Scientist: The starting design is an 82-residue minibinder against an RNA-binding protein from Euryarchaeota.

Target sequence: MHIRSRHHIRSNNVKKILKELEKIFGTSDIDAKFKGKRFELLKTGPYDIILVDGEPLLFMPDGEPFLTVKGALSIKPERRVVVVDAGATRFVVNGADVMRPGIVQADPDIEAGNLVIVVEELHKKALAIGRALVPGDDMMGRSGKVVKSVHYVGDALWKII

Starting binder: SAELREVFAQFKVVASIIEAMMADPDTTIENMKKMMAELRRLAQRLKEIDGGSEAYRQAKKRLEYLEGEYAKWLAKKRREAQ

The predicted pose of the binder on its target:
Amino acid sequence: MHIRSRHHIRSNNVKKILKELEKIFGTSDIDAKFKGKRFELLKTGPYDIILVDGEPLLFMPDGEPFLTVKGALSIKPERRVVVVDAGATRFVVNGADVMRPGIVQADPDIEAGNLVIVVEELHKKALAIGRALVPGDDMMGRSGKVVKSVHYVGDALWKII
Amino acid sequence: SAELREVFAQFKVVASIIEAMMADPDTTIENMKKMMAELRRLAQRLKEIDGGSEAYRQAKKRLEYLEGEYAKWLAKKRREAQ
Repeated sequence: MHIRSRHHIRSNNVKKILKELEKIFGTSDIDAKFKGKRFELLKTGPYDIILVDGEPLLFMPDGEPFLTVKGALSIKPERRVVVVDAGATRFVVNGADVMRPGIVQADPDIEAGNLVIVVEELHKKALAIGRALVPGDDMMGRSGKVVKSVHYVGDALWKII
Repeated sequence: SAELREVFAQFKVVASIIEAMMADPDTTIENMKKMMAELRRLAQRLKEIDGGSEAYRQAKKRLEYLEGEYAKWLAKKRREAQ
């Protein structure tokens, strides 16, 4: 992953990004972690990465702001969470997509196309960010891919800084 | 072997959880010590099964990296407790 540029994000653009995140995760969690912090944009090939006080806590997959895995580990949001069992965890840490049989719980307010946080059930650690292929109330069952992997612990984004 | 693959899969999960724990501000020294001990146990098990395997070579390299990161993480945690 190549960094093409790194520059501070203007205050008005930071406000727009944080408003999008507040719609998803609520105002108090976002304010607690991001108010008064310095924001920098890293331009890369796959997506833009946002540094918060030098840490890659946010990124812009398909132009949409969301938490990275590091961001999710810091904030520990309750919204947009998909919980996977030990069997599925083995595949998630290698960047694989998530299948219905591996999911033990999912936020029912997730809509198809939403970005989601994949959390493993044993230690409650966020390990990946994915894109829901189905609504949250349709994620459990016998078969089918339901979350496409976007970013995971140990990938190029994780290692960027 | 099937046993080698199973233990290596477990090693990779534990290593990934340790990395997540280092990024989580609420991780305690006690919990990190337990997870590092489990990682070391799994690496030793891989060596016992097939110390010449690619799985063991990769696990050994990753364990060496995480021991270095653990030392840095521990020093930072102890400073924060002052």

How does it sit?

Colleague: Mainly on its first helix. Binder E6 forms a salt bridge with target R90, while V13, S16, I17 and A20 lie against target T89, R90, V93, H123, L73 and K125. Binder E19 and A23 meet target W158, loop residues D24 and D26 pair with target lysines, and M35 in helix 2 touches target H123. All structures and effects here are computed predictions, not measurements.

Scientist: What does E6M+V13A+D24E+D26E do to the binder?

Colleague: Predicted binding is far weaker, with no reliable placement. Methionine cannot pair with target R90, alanine offers target T89 less surface, and the acids facing target K76 and K125 lengthen. Any of these could contribute.

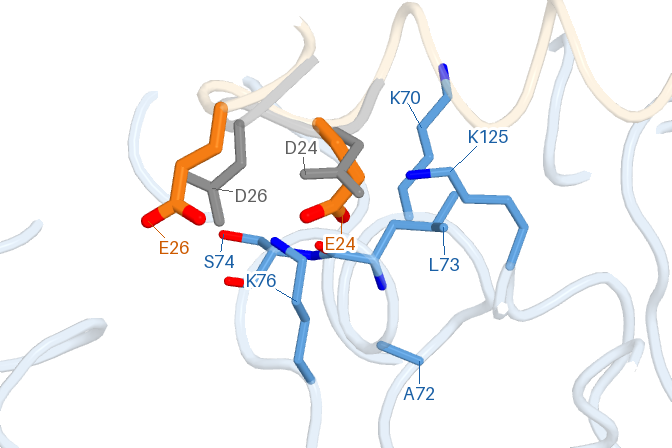
D24E and D26E overlaid on the earlier pose near target K76 and K125, with old side chains gray, new ones orange and target residues blue. These views use one predicted model apiece and draw its polar contacts as dashes; only those that persist from model to model count as bonds in the text.

Scientist: And S16W?

Colleague: It is predicted to diminish binding sharply. Tryptophan keeps target V93 and adds V153 and G154, but binder E19 and A23 lose target W158. The bulky ring may pry that region apart.

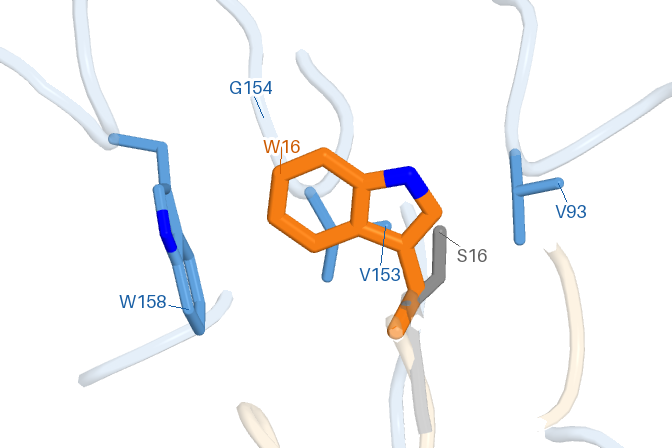
S16W with target V93, V153, G154 and W158.

Scientist: What about E6R?

Colleague: The predicted effect is strongly negative, and the binder's position becomes uncertain. Arginine replaces the acid paired with target R90, so repulsion between like charges is plausible.

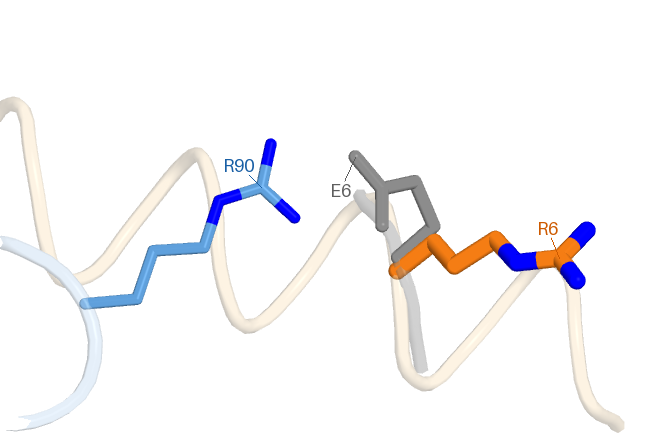
E6R overlaid on the earlier pose beside target R90.

Scientist: How does E6N+M32A+R41G+K61A fare?

Colleague: Predicted binding is greatly reduced, again without a dependable pose. Only E6 had a steady target contact, its bridge to R90. The other mutations, in helices 2 and 3, might destabilize the fold, particularly the helix-weakening glycine.

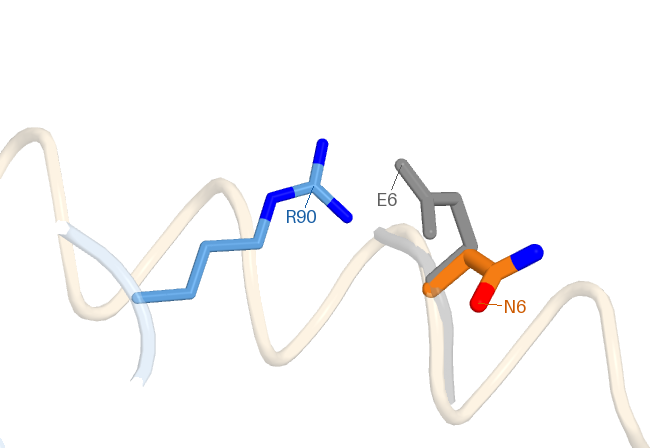
E6N overlaid on the earlier pose beside target R90.

Scientist: And A23F?

Colleague: It is predicted to boost binding. Alanine touched target W158, whereas phenylalanine reaches target E55, L57, K70 and L73. The ring probably benefits from covering the leucines and the nonpolar stems of the charged residues. This becomes the baseline.

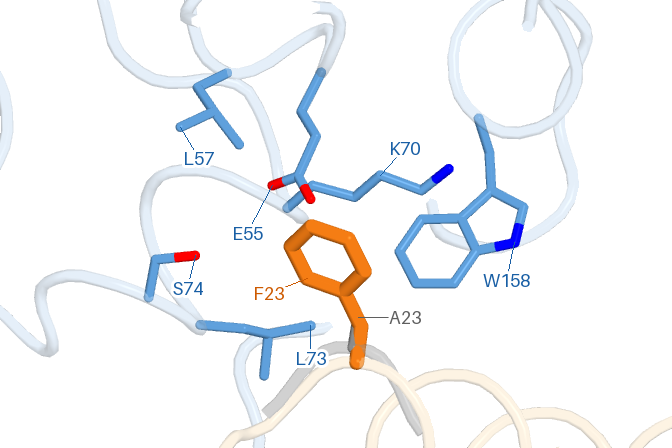
A23F with target E55, L57, K70, L73 and W158.

Scientist: What happens with S16T+I17V+F23A+L74V?

Colleague: Predicted binding is weaker. Binder T16 adds target V153, V17 retains target H123, and P25 gains target S74, while binder position 74 stays off the interface. Losing the ring's contacts at 23 may matter, but nothing isolates that here.

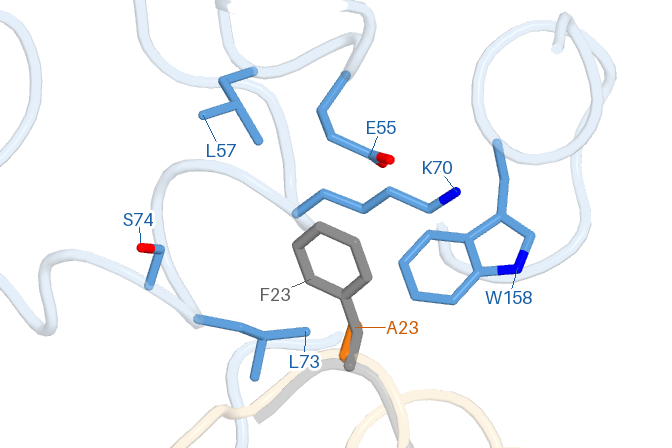
F23A with target E55, L57, K70, L73 and W158.

Scientist: And I17Y?

Colleague: It is predicted to be very damaging. Tyrosine keeps target H123, hydrogen-bonds to E120 and touches L127. However, binder A20 loses target K125 and binder M35 loses H123, suggesting that the ring displaces its neighbors.

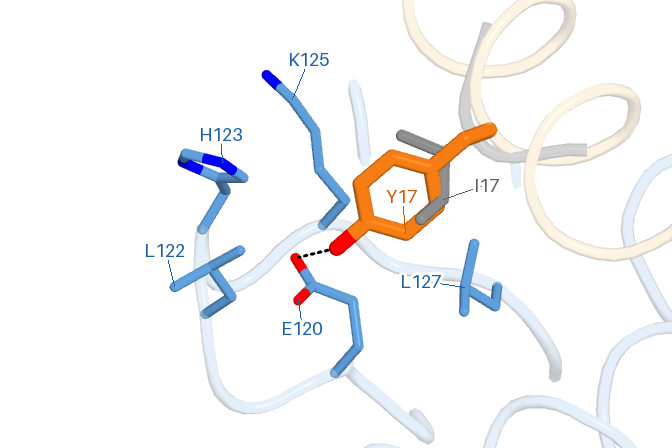
I17Y with target E120, H123, K125 and L127.

Scientist: What does Q10D do?

Colleague: Predicted binding is essentially unchanged. Glutamine had no steady contact; aspartate forms a salt bridge with target R90, which binder A9 now touches too. An exposed ion pair may barely repay the cost of shedding water. The baseline keeps Q10.

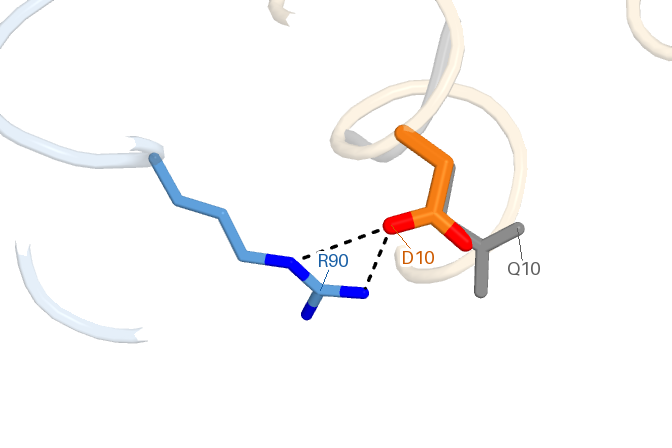
Q10D beside target R90.

Scientist: How about I17M?

Colleague: The predicted effect is negative. Methionine extends beyond target H123 to E120, K125 and L127, but binder A20 and M21 lose K125. As with tyrosine, longer reach seems to cost neighboring contacts.

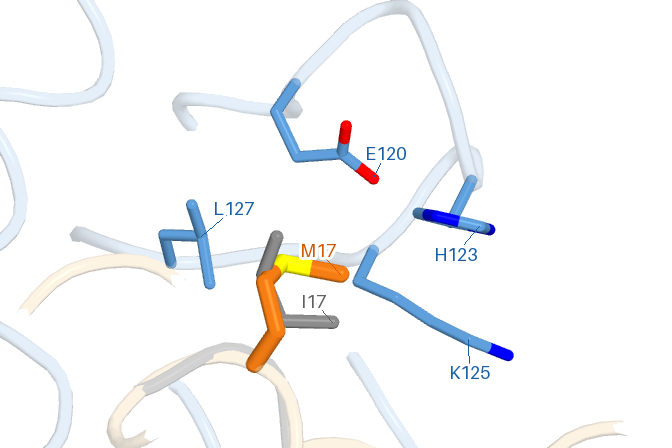
I17M with target E120, H123, K125 and L127.

Scientist: And E6Y+K12T+S16A+M35F?

Colleague: Predicted binding is reduced. Tyrosine rests against target R90 without the salt bridge, and T12 only grazes target V93 and N94. Binder A16 and F35 preserve contacts with target V93 and H123, respectively, while binder M21 loses target K125. The causes can't be separated.

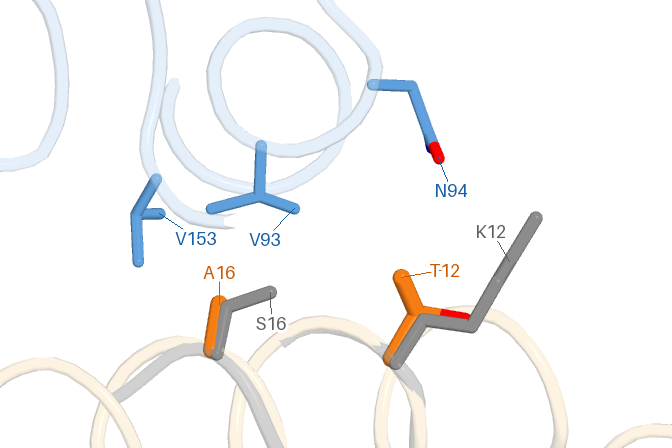
S16A and K12T with target V93, N94 and V153.

Scientist: What about F23L?

Colleague: Predicted binding is much weaker. Leucine keeps target K70 and L73 and touches W158, but misses E55 and L57. Being hydrophobic is apparently insufficient, though the contacts don't fully explain so large a drop.

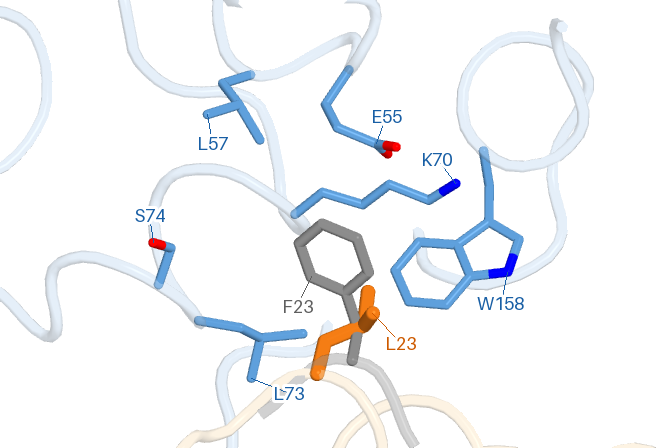
F23L with target E55, L57, K70, L73 and W158.

Scientist: And E6Q+V13I+E19Q+P25L?

Colleague: Together they are predicted to diminish binding greatly. The pose shifts: binder Q6 loses target R90, I13 loses T89, Q19 loses W158, and L25 no longer brushes L73. Binder M21 and F23 also part from target K125 and E55. Which mutation drives the shift is unclear.

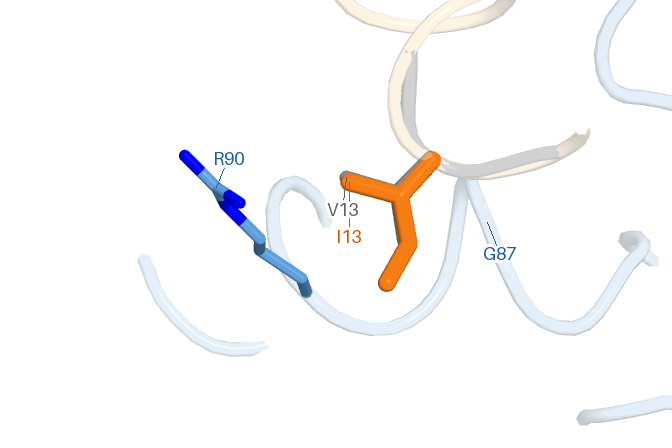
V13I near target G87 and R90, with the old binder overlaid on the new pose.

Scientist: What does E19V do?

Colleague: It is predicted to be tolerated, with no clear change. Valine gives up the hydrogen bond to target W158 but lies against it and V153. Binder F23 also gains W158, while A20 loses target K125. Nonpolar contact may compensate for the bond. The baseline keeps E19.

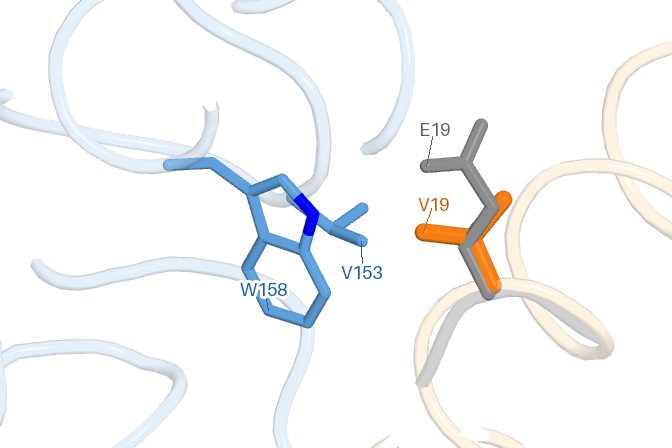
E19V with target V153 and W158.

Scientist: And E6N alone?

Colleague: Predicted binding stays about level. A hydrogen bond to target R90 replaces the salt bridge, so charge here seems dispensable. That casts suspicion on the mutations accompanying E6N earlier, although the baseline differed then. E6 stays.

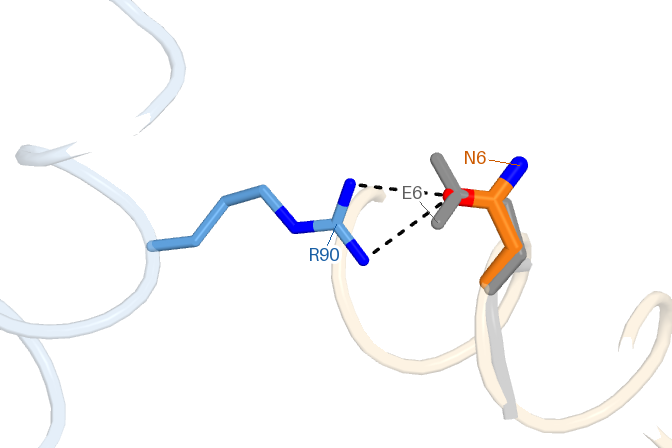
E6N beside target R90.

Scientist: How does K12Q+F23Y+D26E+A37E fare?

Colleague: The predicted effect is strongly negative. Tyrosine hydrogen-bonds to target K70 and touches L73 and W158, but loses E55 and L57, as leucine did. Binder E26 still pairs with target K76, Q12 skims target V93, and E37 has no steady contact. Tyrosine is a suspect, but an unproven one.

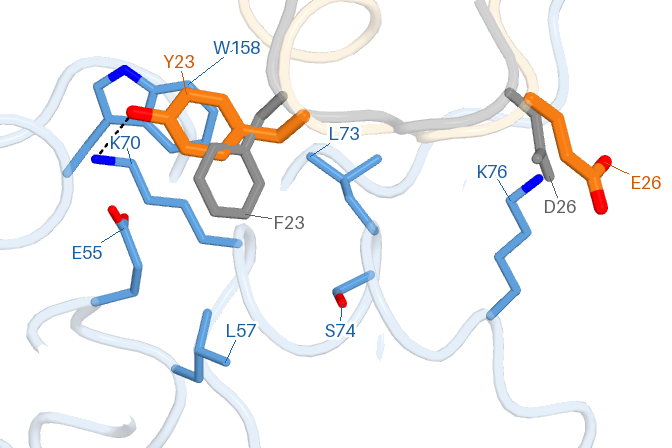
F23Y and D26E with target E55, L57, K70, L73, K76 and W158.

Scientist: What about Q10D+S16T+F23A+Y65W?

Colleague: Predicted binding is improved, making this the baseline. Binder D10 pairs with target R90, T16 spans target V93 and V153, and A23 returns to W158. Binder A9 and P25 gain target R90 and S74. W65, in helix 3, has no steady target contact, so any effect is presumably indirect. No mutation earns individual credit: Q10D alone was neutral, and S16T+F23A also appeared in a design predicted to be weaker.

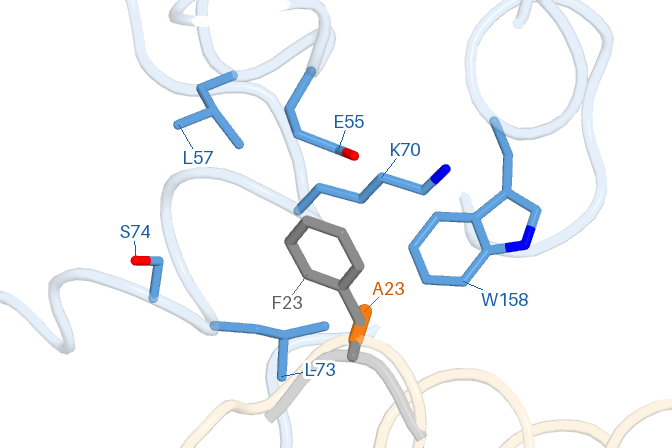
F23A with target E55, L57, K70, L73, S74 and W158.

Scientist: And D10E+A20S+M21E+P25E?

Colleague: That is predicted to be highly damaging. Binder E10 still pairs with target R90, and E21 gains a bridge to target K125. But S20 trades target L73 and K125 for a hydrogen bond to the A126 backbone, and E25 leaves target S74 for target K33. The new polar contacts may not repay the lost packing.

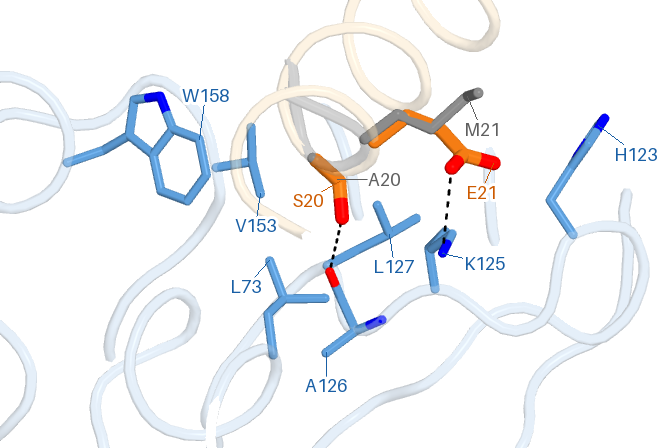
A20S and M21E with target L73, K125 and A126.

Scientist: Which design is best overall?

Colleague: The one carrying Q10D+S16T+Y65W relative to the start, with alanine back at 23. Its predicted binding is far stronger than the start's, and its interface is confidently modelled.

Final binder: SAELREVFADFKVVATIIEAMMADPDTTIENMKKMMAELRRLAQRLKEIDGGSEAYRQAKKRLEWLEGEYAKWLAKKRREAQ

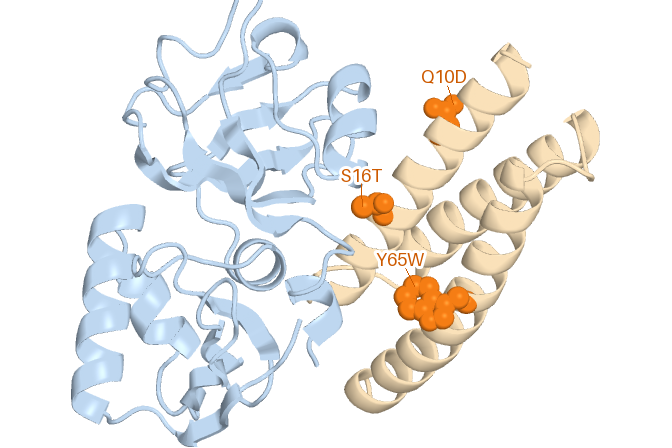
The whole final complex, target pale blue and binder pale orange, with side chains that differ from the start as orange spheres.

Scientist: So what does this target want from a binder?

Colleague: The predictions favor a closely fitting first helix with acids toward either end. Binder E6 and D10 face target R90, where asparagine also serves at 6, and D24 and D26 face the target's K76 and K125 region. Between them, the best design uses compact side chains: V13 against target T89 and R90, T16 against V93 and V153, I17 against H123, and A20 against L73 and K125. Binder P25 and M35 add contacts with target S74 and H123.

Position 19 accepts glutamate or valine against target W158. Position 23 suits phenylalanine reaching target L57, or alanine within the final combination.

The predictions argue against arginine at 6, tryptophan at 16, tyrosine or methionine at 17, and leucine at 23. Above all, avoid extra reach that costs neighboring residues their contacts.